# Reshaping a nanobody against an ArnR1-like winged helix domain

The starting design was a 125-residue nanobody (VHH) modelled against an ArnR1-like winged helix-turn-helix domain-containing protein from Pyrobaculum, possibly just one domain of it. All structures and binding outcomes here came from computation, with no experimental measurement behind them.

Target sequence: MIDVKDLASRITVADVAVLAVLFAYGGELAEGDLLYHVSKLGYDAELRYLWELKLVEFDAGYWRLTRRGVELLEAVDDVMKLFDRAKIRERIKAKK

Starting nanobody: QVQLVESGGGSVQAGGSLRLSCVASGDTKFILIMGWFRQAPGKEREGVAALNPRNGNTYYADSVKGRFTVSLDNAKNTVYLQMNSLKPEDTALYYCAASKIALGGRIPASWMDYWGQGTQVTVSA

Predicted complex (target, then binder):
Amino acid sequence: MIDVKDLASRITVADVAVLAVLFAYGGELAEGDLLYHVSKLGYDAELRYLWELKLVEFDAGYWRLTRRGVELLEAVDDVMKLFDRAKIRERIKAKK
Amino acid sequence: QVQLVESGGGSVQAGGSLRLSCVASGDTKFILIMGWFRQAPGKEREGVAALNPRNGNTYYADSVKGRFTVSLDNAKNTVYLQMNSLKPEDTALYYCAASKIALGGRIPASWMDYWGQGTQVTVSA
């Protein structure tokens, strides 16, 4: 089980972007492709740090999401769902 | 939680065809592999075919290459296994399985997070 609260203080939006790019392309990418796609989003990635945190692994020229990395993305996704402003406004209106 | 429900199993003569279906439901957003395993009596469960819904990559056991095709209908959250040129050695209980981890070209059962109940395929000589 991942402790999202602990990891949130140690990672950046750029770090999350790396994990999200990996997920978007099937959970694995060659290093050159990964860096290319992350740079197109405007971020400069620190792959070694993510590897040290065990959020990604490297094998045979490919970077791959670990289970911890996917769990972090799931937690981020859960939080982002709470920021659906249309649903929040609808709940406020319904509580008249 | 993800639920996987297989269908399409049955009995067929050697040389025949069957199409298995597996419907996935629940929290499927983070699934990176969907595929098929089989287990014959007295044997270990083995990977048959799988695909990655995010990049379209497919993976096949050598014993089924050229005969089986795995495919996905994203709109129905359904993975299919088209089995052609069936042989008696294809007789097994076939399981749908899914993983949150990409496999890098292998289909190890220990990496799967979700399993179906299985559907029997019997191929008579």

Numbering runs sequentially along each chain, without an antibody scheme. In CDR1, the nanobody's Phe30 lay across a helical patch formed by target Phe23, Val70, Leu73, Glu74 and Asp77, flanked by its own Lys29 and Leu32. In CDR2, Asn52 and Asn55 hydrogen-bonded to the backbone of target Gly26 and Tyr25, respectively. In CDR3, Lys100 formed a salt bridge with target Glu74, and Asp113 with target Arg67.

Each candidate was made by changing the nanobody in the baseline, the best design so far, and was compared with that baseline.

## Candidate 1: Asn55→His / Lys100→Ser

Asn55 had bonded to the target's Tyr25 backbone and touched Gly26, while Lys100 had rested on target Val70 and paired with Glu74. Computed binding went down sharply, and the baseline stayed.

No reliable pose emerged. Serine is too short and uncharged to replace lysine's salt bridge, and histidine may have fitted the backbone poorly, but their effects could not be separated.

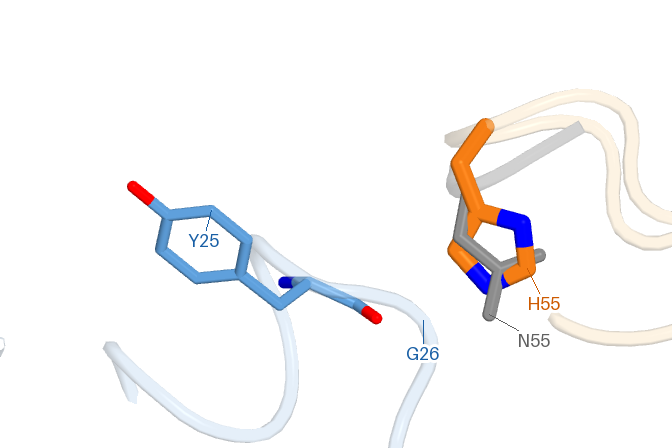
Asn55→His laid onto the earlier pose near target Tyr25 and Gly26, with the old side chain gray, the new one orange and target residues blue. Here and below, any dashes link polar atoms that lie close in one sampled model; the text follows the consensus of the predictions, so the two can differ.

## Candidate 2: Lys29→Arg / Gly104→Arg

Lys29 had formed a salt bridge with target Asp77, and Gly104, in CDR3, had only grazed target Glu28 and Arg64. The modelled interaction was essentially unchanged, so neither change was kept.

Arg29 reached both target Asp77 and Asp78 but approached the positive Lys81. Arg104 lay against target Arg64, another like charge. Repulsion may have offset the added contacts.

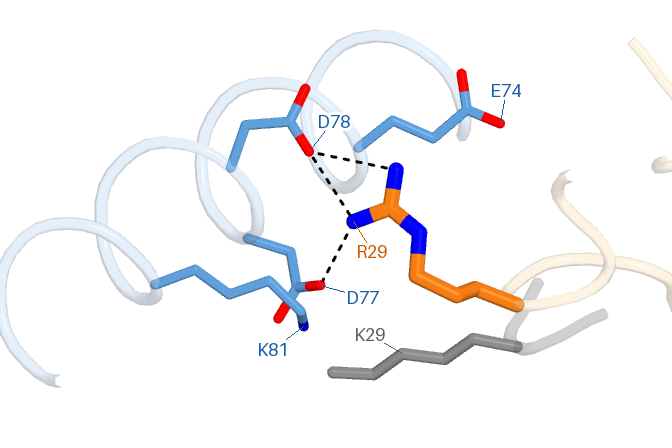
Lys29→Arg beside target Asp77, Asp78 and Lys81.

## Candidate 3: Phe30→Tyr / Gly104→Trp

Phe30 had covered the target's helical patch, while Gly104 had made little contact. The modelled interaction got weaker, and the pair was dropped.

Tyr30 kept the patch and hydrogen-bonded to target Asp77, and Trp104 leaned on target Glu28 and Arg64. However, the nanobody's Asn55 lost its backbone bond and Ala102 left target Gly27. The bulky tryptophan may have displaced neighboring loops.

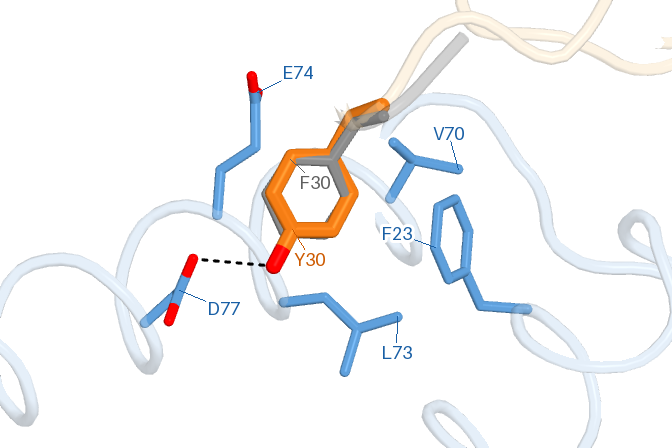
Phe30→Tyr against target Phe23, Val70, Leu73, Glu74 and Asp77.

## Candidate 4: Phe30→Tyr / Trp111→Asp

The same change on the helical patch came with one at Trp111, a CDR3 residue that had brushed target Arg67. Computed binding held level, leaving the baseline in place.

Tyr30 again bonded to target Asp77, but Asp111 only skimmed Arg67, and the nanobody's Ala102 lost target Gly27 and Glu28. Gains and losses may have cancelled.

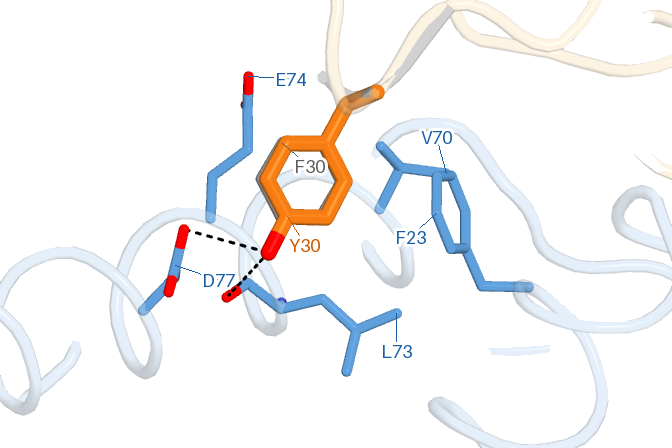
Phe30→Tyr among target Phe23, Val70, Leu73, Glu74 and Asp77.

## Candidate 5: Ala102→Pro / Gly104→Arg / Trp111→Asp

All three changes fell in CDR3. Ala102 had touched target Gly27 and Glu28, while Gly104 and Trp111 had sat at the interface's fringe. Computed binding went up, and this became the baseline, with all three carried forward.

Pro102 settled against target Gly27, Arg64 and Leu65. Arg104 formed a salt bridge with target Glu57 despite the nearby Arg64, and Asp111 made a backbone hydrogen bond with target Arg67. Neither link had appeared in candidates 2 or 4. Proline restricts backbone motion and may have positioned the loop for them, although it was never tested alone.

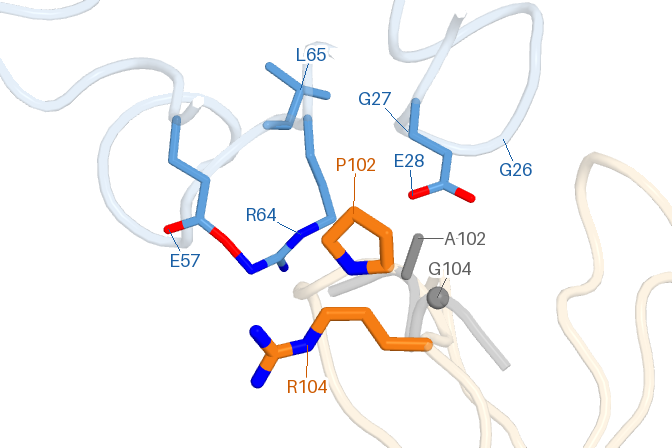
Ala102→Pro and Gly104→Arg near target Gly27, Glu28, Glu57, Arg64 and Leu65.

## Candidate 6: Phe30→Arg / Arg104→Tyr

Phe30 had spanned the helical patch, and Arg104 had paired with target Glu57. The result was a weaker modelled interaction, and the baseline stood.

Arg30 bridged to target Glu74, Asp77 and Asp78 but abandoned the hydrophobic Phe23, Val70 and Leu73, while the nanobody's Lys29 lost its own bridge. Tyr104 touched target Glu28 and Arg64 without the Glu57 pairing. The new charge pairs apparently could not make up for these losses.

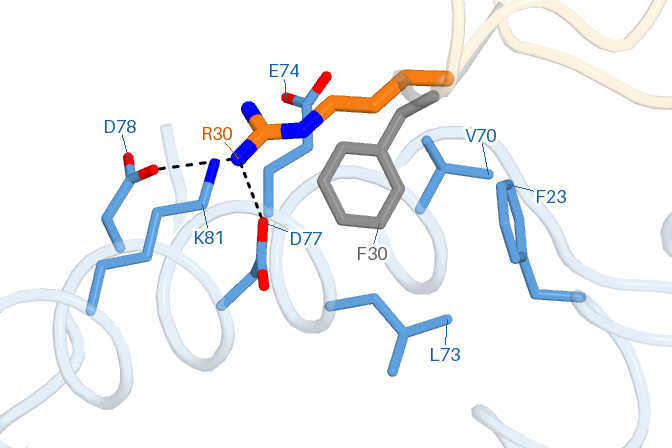
Phe30→Arg with target Phe23, Glu74, Asp77, Asp78 and Lys81.

## Candidate 7: Phe30→Pro / Pro102→Leu

Phe30 had lain on the helices, and Pro102 against target Gly27, Arg64 and Leu65. Computed binding fell steeply, and both changes were discarded.

Pro30 retained only target Glu74, while Leu102 contacted target Gly27, Glu28 and Arg64. Uncovering the hydrophobic patch probably hurt, and CDR3 may also have lost rigidity.

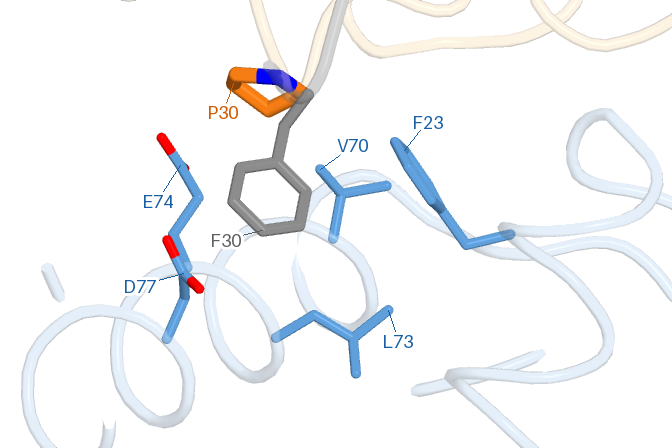
Phe30→Pro facing target Phe23, Val70, Leu73, Glu74 and Asp77.

## Candidate 8: Leu32→Trp / Asn52→Gln / Arg54→Trp

Leu32 had touched target Phe23 and Gly26, Asn52 had bonded to that glycine's backbone, and Arg54 had leaned on the same phenylalanine. The modelled interaction became much weaker, so nothing was kept.

The nanobody could not be placed with any certainty. Three larger side chains may have crowded a closely fitting surface.

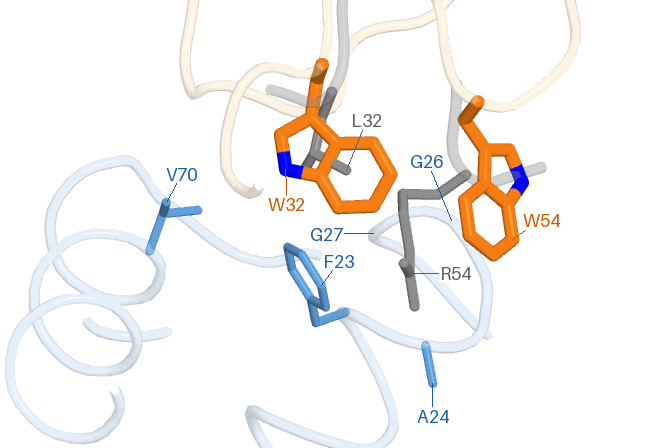
Leu32→Trp and Arg54→Trp around target Phe23, Ala24, Gly26 and Gly27.

## Candidate 9: Thr28→Ile / Phe30→Tyr

Thr28, in CDR1, had made no lasting contact, unlike Phe30 on the helical patch. Computed binding scarcely moved, and the baseline remained.

Ile28 also stayed clear of the target. Tyr30 preserved the ring's contacts and bonded to target Asp77, while the nanobody's Lys29 fitted less closely against that residue. The hydroxyl seemed to be tolerated without adding much.

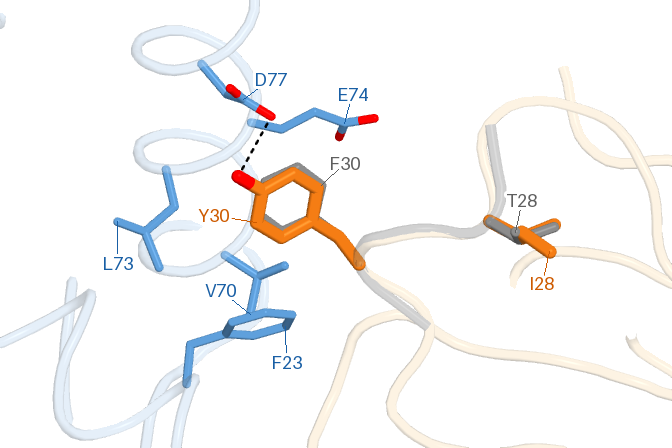
Thr28→Ile and Phe30→Tyr, with target Phe23, Val70, Leu73, Glu74 and Asp77.

## Candidate 10: Lys29→Arg / Phe30→Tyr / Asn57→Arg

Lys29 had paired with target Asp77 and Phe30 had covered the adjoining patch, while CDR2's Asn57 had lacked a consistent partner. The modelled interaction stayed about as strong, and none was adopted.

Arg29 bridged to target Asp77 and Asp78 near Lys81, Tyr30 bonded to Asp77, and Arg57 paired with target Glu28. The contacts did not explain the lack of gain, though exposed polar pairs often repay little more than the cost of displacing water.

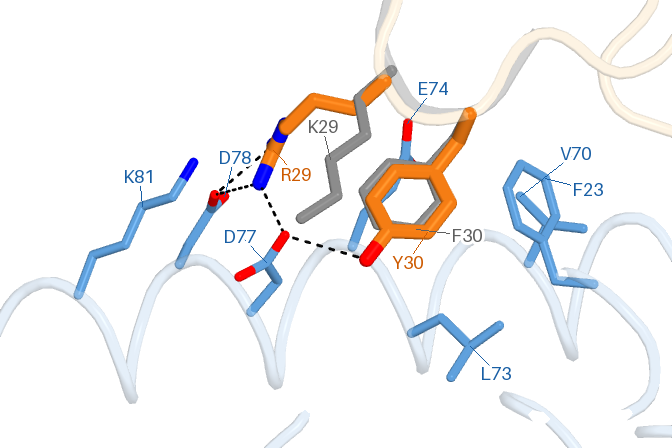
Lys29→Arg and Phe30→Tyr near target Phe23, Glu74, Asp77, Asp78 and Lys81.

## Candidate 11: Phe30→Ile / Ser99→Gly

Phe30 had stretched across the helical patch, and CDR3's Ser99 had lightly touched target Arg67. A large drop in computed binding followed, leaving the baseline as it was.

Ile30 only grazed target Phe23 and Glu74, Gly99 made no persistent contact, and the nanobody's Lys29 lost its salt bridge. A short, branched side chain probably could not replace the flat ring, and glycine may have loosened CDR3.

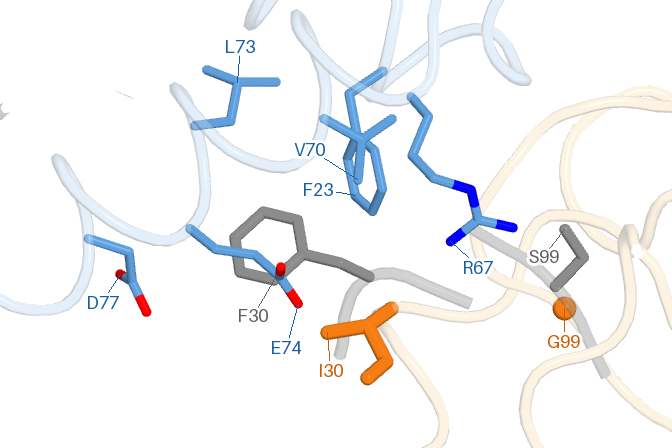
Phe30→Ile and Ser99→Gly with target Phe23, Arg67, Val70 and Glu74.

## Candidate 12: Phe30→Leu / Asn55→Gly / Ser99→Phe

Phe30 had occupied the patch, Asn55 had bonded to the target's Tyr25 backbone, and Ser99 had skirted target Arg67. The modelled interaction weakened greatly, and the candidate was set aside.

There was no dependable pose to inspect. The lost ring, the lost amide or the added bulk in CDR3 could each have contributed.

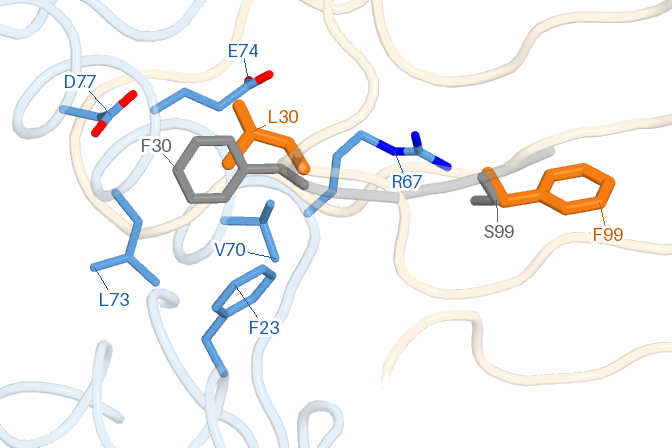
Phe30→Leu and Ser99→Phe laid onto the earlier pose near target Phe23, Arg67, Val70 and Leu73.

## Candidate 13: Phe30→Met / Asp111→Phe

Phe30 had contacted the whole patch, and Asp111 had made a backbone hydrogen bond with target Arg67. Computed binding went far down, so the baseline was retained.

Met30 reached target Phe23, Leu73 and Glu74 but missed Val70 and Asp77. Phe111 kept the backbone bond. Thinner coverage of the patch was a plausible cause, as was removing a negative charge near the target's arginine.

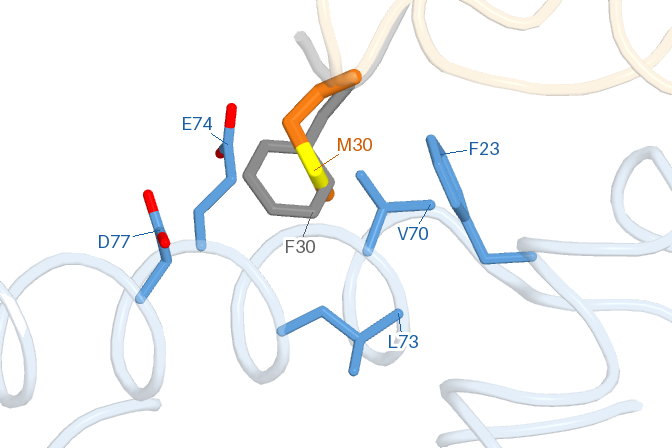
Phe30→Met against target Phe23, Val70, Leu73, Glu74 and Asp77.

## Candidate 14: Leu32→Ala / Asn55→Ser

Leu32 had rested on target Phe23 and Gly26, and Asn55 had bonded to the adjacent Tyr25 backbone. This pair made the modelled interaction much weaker and was not kept.

Ala32 fell out of contact, and Ser55 only brushed target Tyr25 and Gly26. Shortening both side chains probably left a gap, which a new salt bridge between nanobody Asp27 and target Lys81 did not offset.

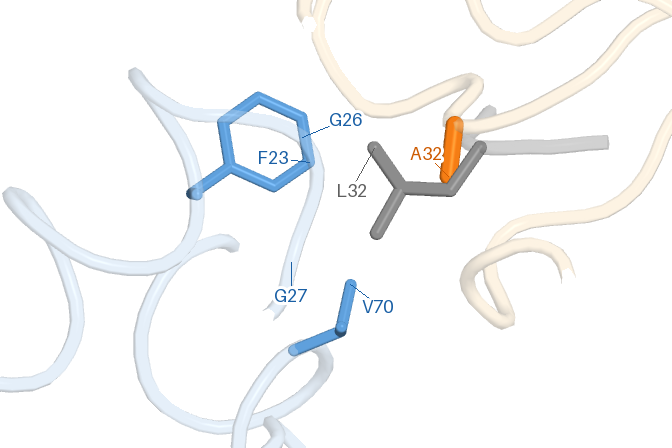
Leu32→Ala beside target Phe23, Gly26, Gly27 and Val70.

## Candidate 15: Lys29→Arg / Pro53→Thr

Lys29 had paired with target Asp77, while CDR2's Pro53 had made no regular contact. The modelled interaction got stronger, and both changes entered the new baseline.

Arg29 bridged to target Asp77 and Asp78, still near Lys81, and Thr53 stayed off the target. The nanobody's Ile101 gained contact with target Thr66, and Pro102 traded target Leu65 for Glu28. Arg29 had made the same bridges in candidates 2 and 10 without a net gain, so those bridges did not settle the explanation. Replacing proline may have let the loops seat differently.

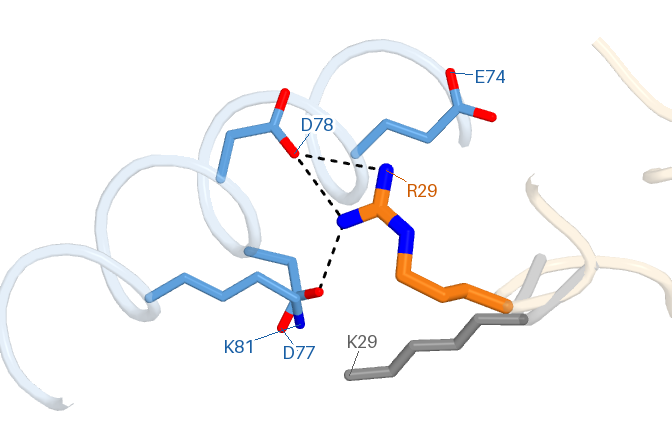
Lys29→Arg near target Glu74, Asp77, Asp78 and Lys81.

## Candidate 16: Thr28→Ile / Met34→Leu

Neither of these CDR1 residues had engaged the target consistently. Computed binding was about the same, and the baseline carried on.

Ile28 and Leu34 likewise stayed out of the interface, which probably explained their lack of effect.

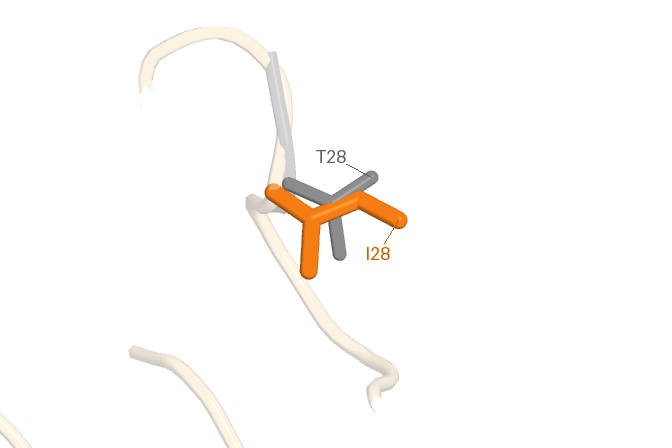
Thr28→Ile, with no target residue close enough to be drawn.

## Candidate 17: Phe30→Leu / Asn55→Asp / Asp113→Gly

Phe30 had covered the patch, Asn55 now touched only target Gly26, and Asp113 had paired with target Arg67. Computed binding dropped heavily, and the changes were rejected.

Leu30 kept most of the patch except target Asp77, Asp55 still touched target Gly26, and Gly113 lost the salt bridge. The missing bridge and the smaller hydrophobic face were both plausible causes.

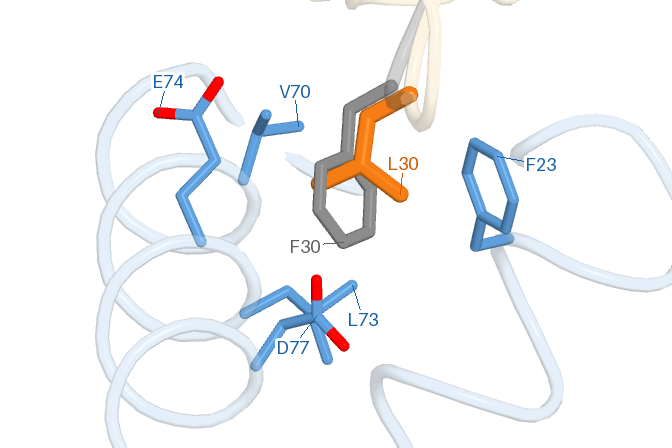
Phe30→Leu against target Phe23, Val70, Leu73, Glu74 and Asp77.

## The final design

The best design was candidate 15, carrying Lys29→Arg / Pro53→Thr / Ala102→Pro / Gly104→Arg / Trp111→Asp. Its computed binding was far stronger than the starting design's, although the predicted interface was only moderately certain.

Final nanobody: QVQLVESGGGSVQAGGSLRLSCVASGDTRFILIMGWFRQAPGKEREGVAALNTRNGNTYYADSVKGRFTVSLDNAKNTVYLQMNSLKPEDTALYYCAASKIPLRGRIPASDMDYWGQGTQVTVSA

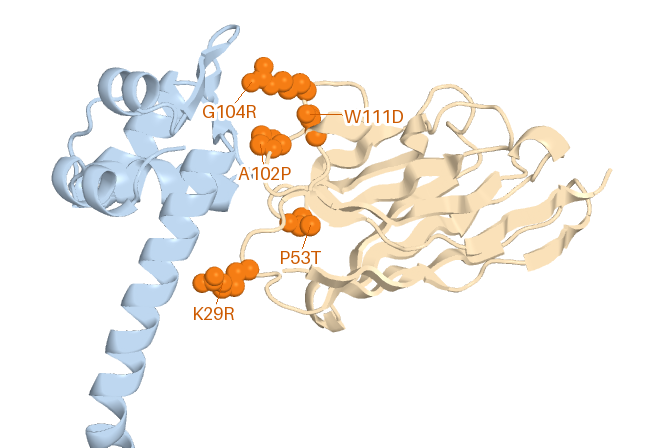
The final complex, with the target pale blue, the nanobody pale orange and side chains that differ from the start as orange spheres.

## What this target wants from a binder

The predictions favor an aromatic ring at nanobody position 30, covering target Phe23, Val70 and Leu73. Phenylalanine served, and tyrosine could be tolerated. Every candidate with a nonaromatic residue there had weaker computed binding, though each also carried other changes.

Around target Phe23 and Gly26, they favor keeping the nanobody's Leu32, Asn52, Arg54 and Asn55, which combine a close fit with backbone hydrogen bonding. Candidates that enlarged or trimmed these side chains fared poorly.

They also favor matched charges: nanobody Arg29 by target Asp77 and Asp78, Lys100 by Glu74, Arg104 by Glu57, and Asp113 by Arg67. In CDR3, Pro102, Arg104 and Asp111 are best treated as a set, and Arg29 improved computed binding only alongside Thr53.

The predictions argue against trading hydrophobic coverage for extra salt bridges, removing established charge pairs, or assuming that another polar contact will strengthen the interaction.